# Reading a helical interface on a bacterial PIN domain

A tyrosine sits at one edge of this site on a bacterial PIN domain nuclease, offering a ring to lie against and a hydroxyl for hydrogen bonding. From there, a mostly helical, nonpolar surface runs toward a polar patch containing two glutamates, a lysine and a second tyrosine. A 63-residue minibinder was placed against this surface and altered step by step. All structures and binding outcomes here were computed from models of the complex, and none was measured.

Target sequence: MYLIDTNVLSELVKKNPDPNFMAKLRTTPTDALFSASICIMELRYGALKRGNPADLWTKIEQQILPRIRILPFSYKEAMEAGNLIHYLYSIGQPIGIEDIMIASIALSNGLTVVSANTKHFSRVPGLKTENWFQ

Starting binder sequence: MNEEELEAMRFFAEAILRSVRRSSGDSKERAKFRLEFGFNFFSSYGLFEEDPELKRKYEEALS

Predicted complex (target, then binder):
Amino acid sequence: MYLIDTNVLSELVKKNPDPNFMAKLRTTPTDALFSASICIMELRYGALKRGNPADLWTKIEQQILPRIRILPFSYKEAMEAGNLIHYLYSIGQPIGIEDIMIASIALSNGLTVVSANTKHFSRVPGLKTENWFQ
Amino acid sequence: MNEEELEAMRFFAEAILRSVRRSSGDSKERAKFRLEFGFNFFSSYGLFEEDPELKRKYEEALS
Repeated sequence: MYLIDTNVLSELVKKNPDPNFMAKLRTTPTDALFSASICIMELRYGALKRGNPADLWTKIEQQILPRIRILPFSYKEAMEAGNLIHYLYSIGQPIGIEDIMIASIALSNGLTVVSANTKHFSRVPGLKTENWFQ
Repeated sequence: MNEEELEAMRFFAEAILRSVRRSSGDSKERAKFRLEFGFNFFSSYGLFEEDPELKRKYEEALS
């Protein structure tokens, strides 16, 4: 069961997606793919800053959103996020707020985070990570 | 909220504020979206009733 971050979501709309990513995606059941509401917010914001945002968003709605389940950031995730921020600060290894929120959702739901950049996620105790681009 | 939950929620809310203060360029725009999310989220769970000074800091950062 996998949680896909914003950068990985954007790979799905590329003209020529990474072949290693696509090979892994083809062998992964569609009911095993999740993302986070904050990743959708980031993707929406990025689309609106482009010169032709409607075309990009139509592609996302037609090709990405039907294939994945979007998980909320709720009270339970906020508790996990607070605890995680406290811990990472205490060991001198802070990570960005978006990564904290993604990690909290993944931990709360027992998901493996799929990211092209696993460095920061590797600092999170108990979090499983995979890089499908390698 | 019990004391441990309040503390965790406060820690998260303060981290969002720090991210806005240290942001620049595209990072600052993302931090502002987190701030707006946080304001609504923490309002809905009653954090700002427990910590009115933190509410004031959020309102100042959003203005």

The binder's first helix lay along the target's Y75, M79, G82 and I85. Its second helix ran from the polar patch (target E42, Y45, K49 and E98) across target M101 and F73, then back to Y75. Each step was compared with the working design, the best binder up to that point, and only substitutions that improved it were carried forward.

## The Y75 edge and the I97 flank

Step 1, E5V, was predicted to bind worse. The binder's E5, in the first helix, had hydrogen-bonded to target Y75 while resting against Y75 and M79. Valine is shorter, cannot make that bond and favors helices less, any of which could have mattered. The variant could not be placed reliably on the target.

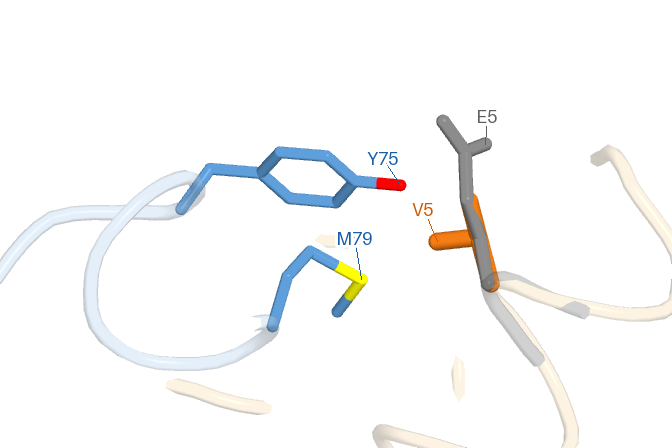
E5V near target Y75 and M79, overlaid on the earlier pose, with the old side chain in gray, the new one in orange and target residues in blue. The close-ups each come from a single predicted structure, whose polar contacts are dashed; the text counts only contacts that most of the models share.

Step 2, S19D, was predicted to bind better and became the working design. Serine in the first helix had only grazed target I97, whereas aspartate settled against it. Elsewhere, binder R34 gained a salt bridge to target E42, and binder E29 lost its packing against target Y45. A carboxylate is an unlikely partner for isoleucine, so the benefit may have been indirect.

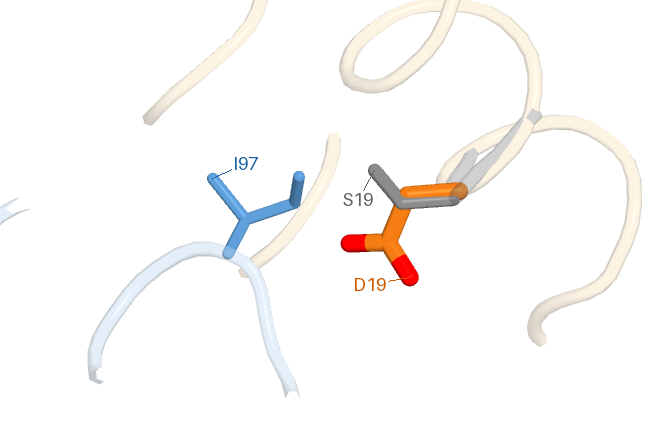
S19D beside target I97.

Step 3, E5R+F33L, gave a binder predicted to bind much worse. Arginine reversed the charge of the residue bonded to target Y75, while leucine removed a second-helix ring that had covered target M41 and Y45. No dependable pose emerged, and this step alone could not apportion the loss.

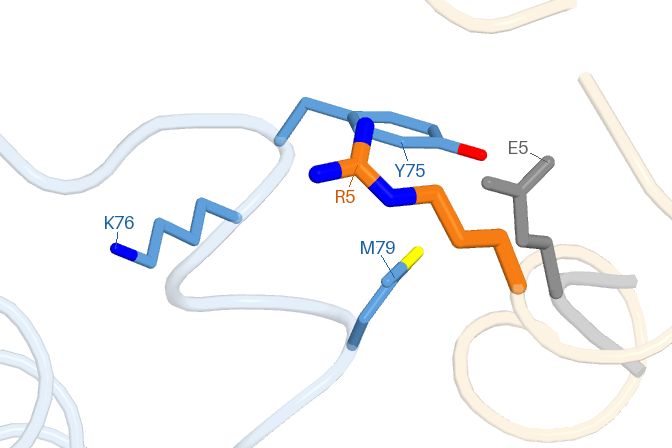
E5R, from the paired substitution, overlaid on the earlier pose near target Y75, K76 and M79.

## The polar patch and the I85 surface

In step 4, D26I was predicted to bind much worse. Binder D26, early in the second helix, only brushed target K49 in the working design, although they had formed a salt bridge at the start. So faint a contact hardly explained the loss, and the variant's position was uncertain. Aspartate may also have stabilized the beginning of its helix, which isoleucine does poorly.

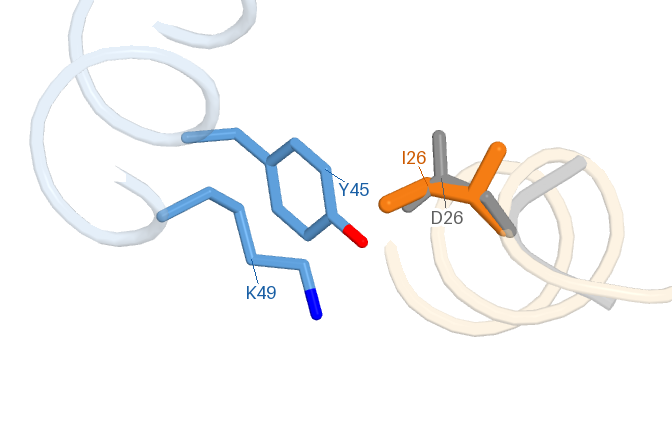
D26I overlaid on the earlier pose, with target Y45 and K49.

For step 5, A15H+D19A, the prediction was worse binding. The binder's A15 had fitted against target I85, and its D19 against I97. The pair put a bulky, polar ring in place of a methyl group and removed the recently added carboxylate. Either could have hurt, and the model offered no trustworthy arrangement to tell them apart.

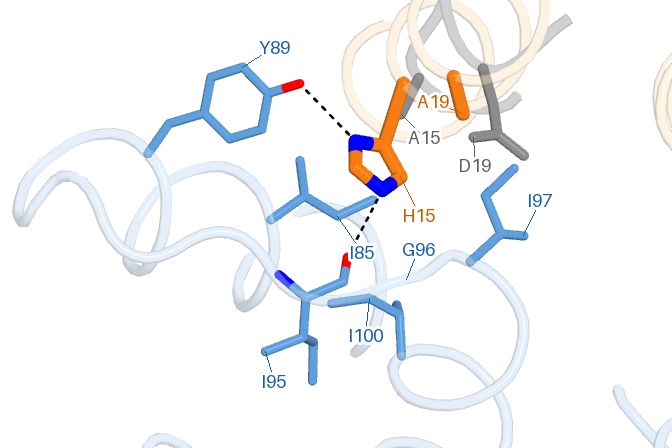
A15H+D19A among target I85, Y89, I95, G96, I97 and I100.

Step 6, R30W, was predicted to bind far worse. In the second helix, binder R30 had formed a salt bridge with target E42 and leaned on target Y45. Tryptophan has no positive charge, and its rigid double ring may have been too large for this polar spot. Where the variant would sit remained unclear.

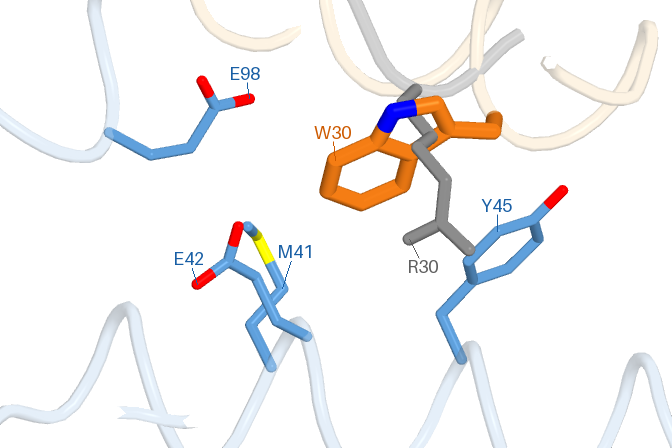
R30W with target M41, E42, Y45 and E98.

## The nonpolar center and its polar border

With step 7, F12L, the binder was predicted to bind better, and leucine was carried forward. The first-helix phenylalanine had reached target F73, A78, A81, I85 and M101. Leucine gave up M101 but kept the rest. A smaller, more flexible side chain perhaps sat more comfortably on a surface whose alanines bring the target backbone close.

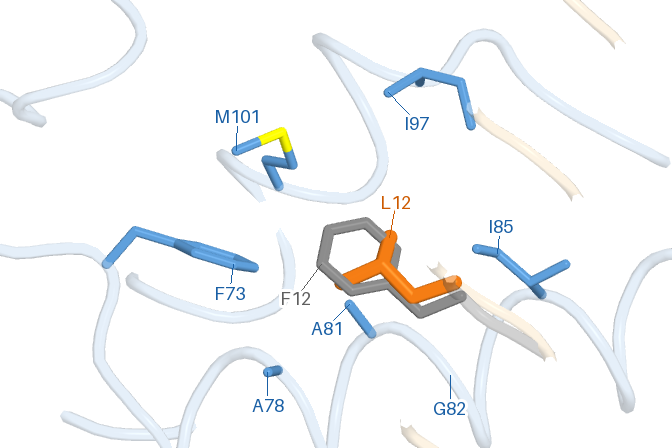
F12L among target F73, A78, A81, G82, I85, I97 and M101.

Step 8, A15I, was predicted to bind much worse. Alanine had touched target I85, and although isoleucine is a natural chemical match for that residue, the variant yielded no reliable complex. Together with the earlier histidine, this suggested that position 15 had little room to spare.

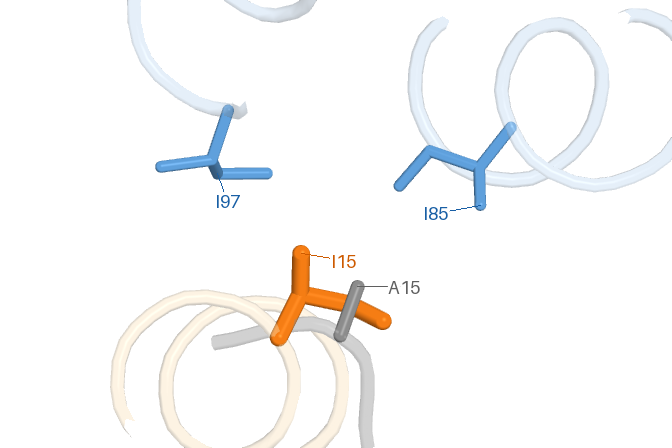
A15I beside target I85 and I97.

Step 9, D26Y, led to a prediction of far worse binding. Binder D26 by now held a hydrogen bond to target Y45 and a salt bridge to K49. Tyrosine can hydrogen-bond but cannot pair charges, and its placement was unresolved. Both replacements tried here were larger and uncharged, consistent with a preference for a short acid.

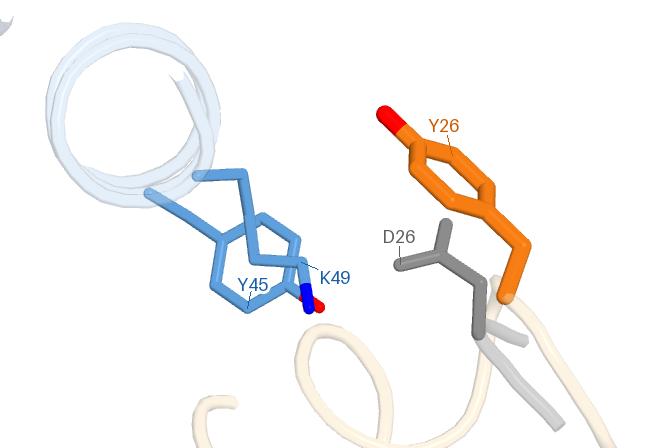
D26Y overlaid on the earlier pose near target Y45 and K49.

In step 10, R34Y was predicted to bind better and joined the working design. The second-helix arginine had made a salt bridge to target E42. Tyrosine kept that partner through a hydrogen bond and laid its ring against E42, I97, E98 and M101, apparently suiting a place where polar and nonpolar surfaces meet. Binder R30 gained a salt bridge to target E98, and binder I16 took over from D19 against target I97.

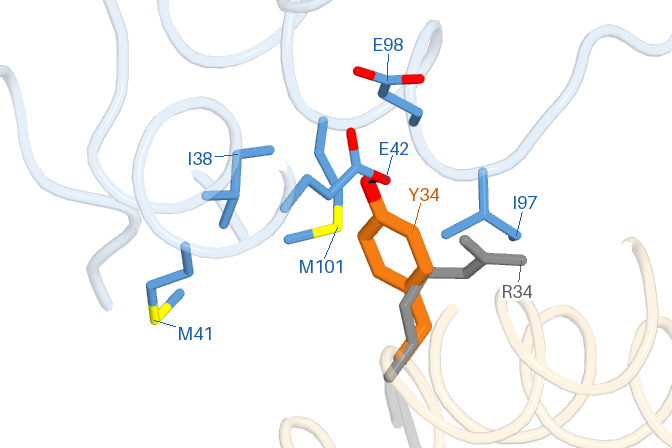
R34Y among target I38, M41, E42, I97, E98 and M101.

Step 11, L12Y+D19F, was predicted to bind much worse. Tyrosine kept leucine's partners and also reached target I97, as did the new phenylalanine, where aspartate had hardly touched. Binder M9 added contact with target A78, and Y34 with target I38. These gains did not explain the outcome. Crowding or a buried hydroxyl was plausible, but neither substitution was tested alone.

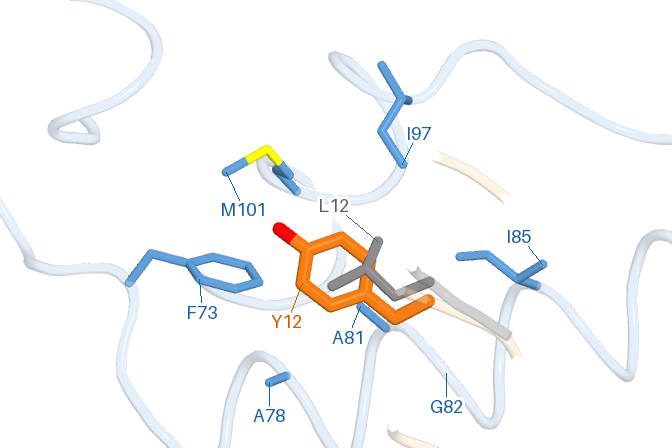
L12Y, from the paired substitution, with target F73, A78, A81, G82, I85, I97 and M101.

## The flanks of the two helices

Step 12, A8L, was predicted to bind about the same, so alanine stayed. In the first helix, A8 had lain against target M79 and G82, and leucine extended to N83 as well. Binder D19 also gained contact with target I97, and F33 and Y34 with target I38. The position evidently had room, but more contact brought no predicted advantage.

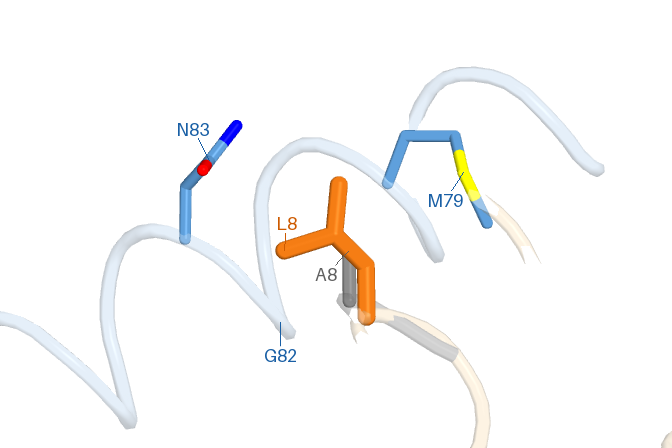
A8L beside target M79, G82 and N83.

Step 13, I16L+F33I, also left predicted binding essentially unchanged and was not kept. Leucine met target I97 as isoleucine had, and the new isoleucine at 33 covered target M41 and Y45 as phenylalanine had. Both positions seemed to need nonpolar bulk more than one exact shape.

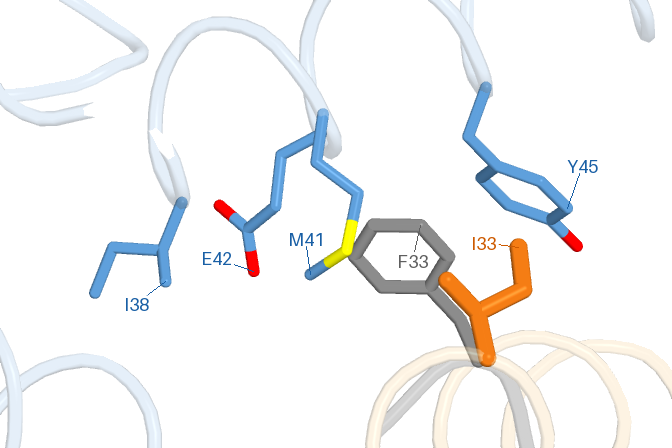
F33I, from the paired substitution, near target I38, M41, E42 and Y45.

## Hydrogen bonds at Y75, E42 and G82

In step 14, E5R was predicted to bind far worse. Glutamate had still been bonded to target Y75 and resting on Y75 and M79, while the arginine variant found no convincing pose. Charge reversal beside target K76, or at the positive end of the binder's helix dipole, may have been costly. This substitution alone could plausibly have accounted for step 3.

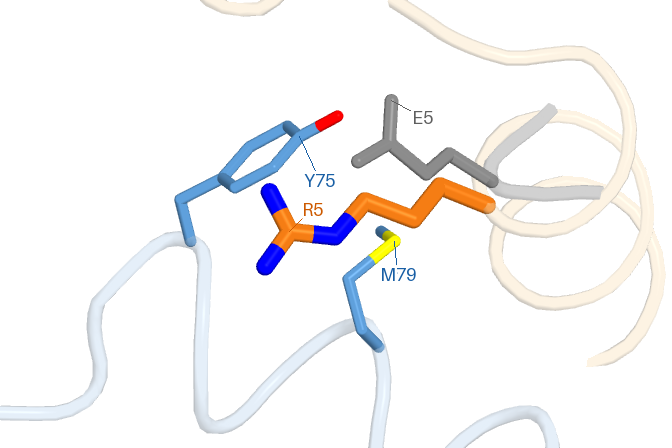
E5R overlaid on the earlier pose, with target Y75 and M79.

Step 15, E5Q+Y34F, was predicted to bind much worse. Glutamine preserved the hydrogen bond to target Y75 and the packing, but lacked the charge. Phenylalanine lost the hydrogen bond to target E42 and the contact with I97, while picking up M41. Binder M9 and D19 gained contacts with target A78 and I97, respectively. Either the missing charge or the missing hydroxyl could have been responsible.

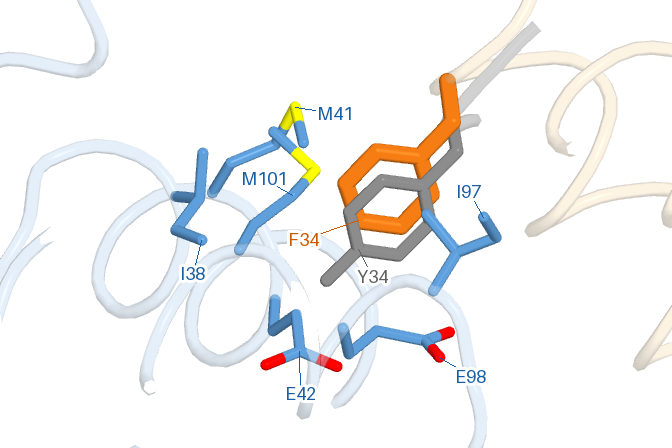
Y34F, from the paired substitution, among target I38, M41, E42, I97, E98 and M101.

Step 16, F11N+R30H, was predicted to bind better, and both substitutions were carried forward. Binder F11 had lain on target G82 and H86. Asparagine let go of H86 and hydrogen-bonded to the backbone of G82, which has no side chain to shield it. At position 30, histidine traded arginine's salt bridges with target E42 and E98 for a hydrogen bond to E42, packing against target Y45 and a backbone hydrogen bond with that tyrosine. Binder Y34 also reached target I38. Short polar groups may have fitted more precisely, though neither substitution could be credited separately.

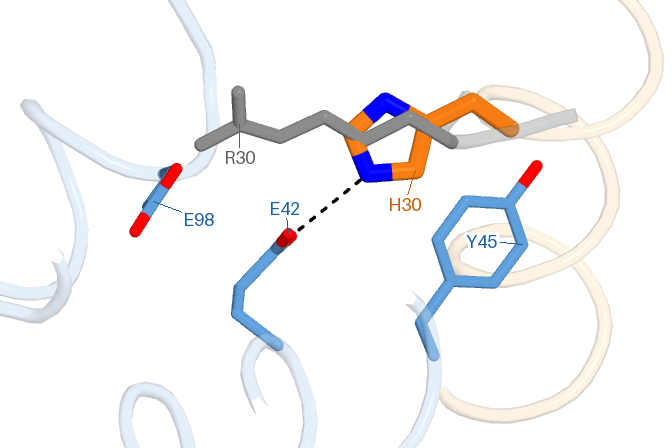
R30H, from the paired substitution, with target E42, Y45 and E98.

## The connecting loop and the K49 rim

Step 17, S23K, was predicted to bind worse. Neither serine nor lysine, in the loop between the binder's helices, made lasting contact with the target, and the only difference was that binder D19 touched target I97 again. The contacts did not explain the result, although an effect on the loop's shape was possible.

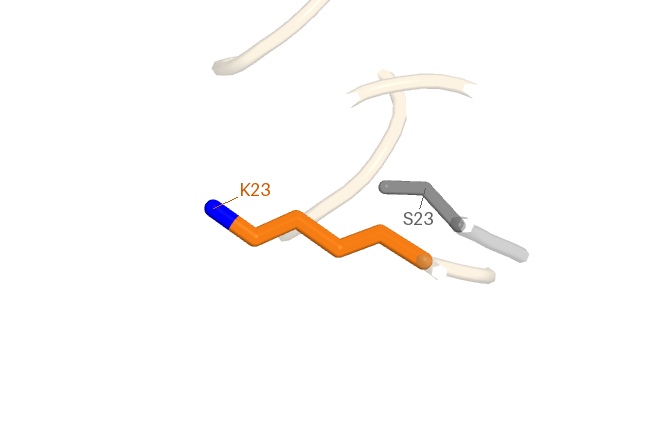
S23K, with no target residue near enough to be drawn.

For step 18, E29F, worse binding was predicted. Binder E29, in the second helix, had formed a salt bridge with target K49. Phenylalanine lay against target Y45 instead, and binder H30 lost its backbone hydrogen bond with that residue. The ring contact apparently failed to repay the polar interactions given up.

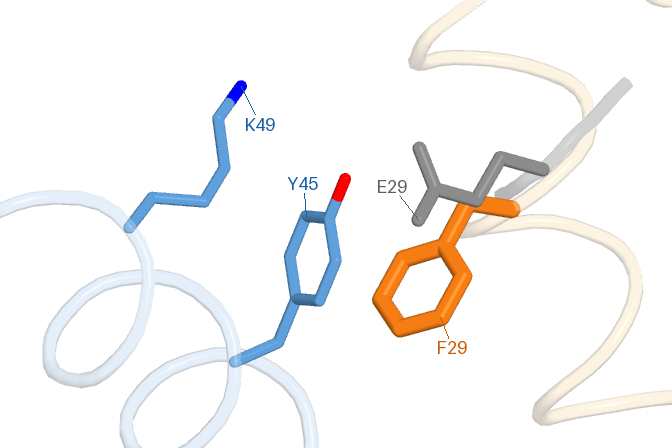
E29F beside target Y45 and K49.

Step 19, S23K+K32M, was predicted to bind worse. Neither the loop position nor position 32 in the second helix held the target steadily, before or after. Yet binder H30 lost its packing and backbone bond with target Y45, and binder F37 left target M41, while D19 regained target I97. Since S23K alone had also been unfavorable, methionine's share was uncertain.

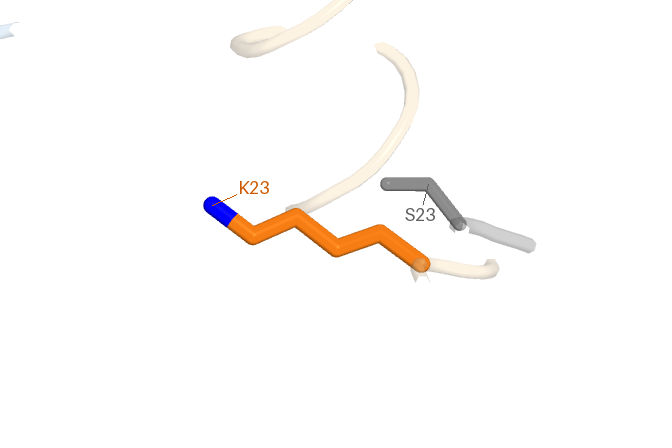
S23K, from the paired substitution, with no target residue close enough to show.

## The assembled interface

The best design was that of step 16, carrying F11N+F12L+S19D+R30H+R34Y. It was predicted to bind far better than the starting binder, and its interface was modeled with confidence.

Final binder sequence: MNEEELEAMRNLAEAILRDVRRSSGDSKEHAKFYLEFGFNFFSSYGLFEEDPELKRKYEEALS

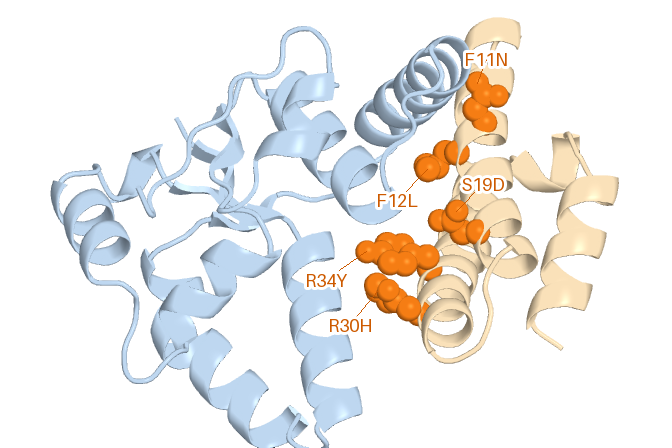
The whole final complex, with the target in pale blue, the binder in pale orange and the side chains that differ from the start as orange spheres.

The predictions favored a nonpolar center of measured size. Binder L12 covered target F73, A78, A81 and I85, with a small A15 beside I85 and nonpolar residues at 16 and 33 against target I97, M41 and Y45. The binder's F37, F41 and Y45 completed the surface from target M41 to Y75, though they were never varied.

Around that center, the predictions favored matched polar groups: glutamate at 5 for target Y75, glutamate at 29 for K49, tyrosine at 34 for E42 and its nonpolar neighbors, and, as a pair, asparagine at 11 for the G82 backbone and histidine at 30 for E42 and Y45. Aspartates at 19 and 26 were also preferred, despite lacking steady contacts in the final model.

The changes to avoid, by these predictions, were replacing the acids at 5, 26 or 29, enlarging position 15, placing tryptophan at 30 or lysine at 23, and introducing aromatic rings at 12 and 19 together. On this target, added contacts alone were a poor guide to predicted binding.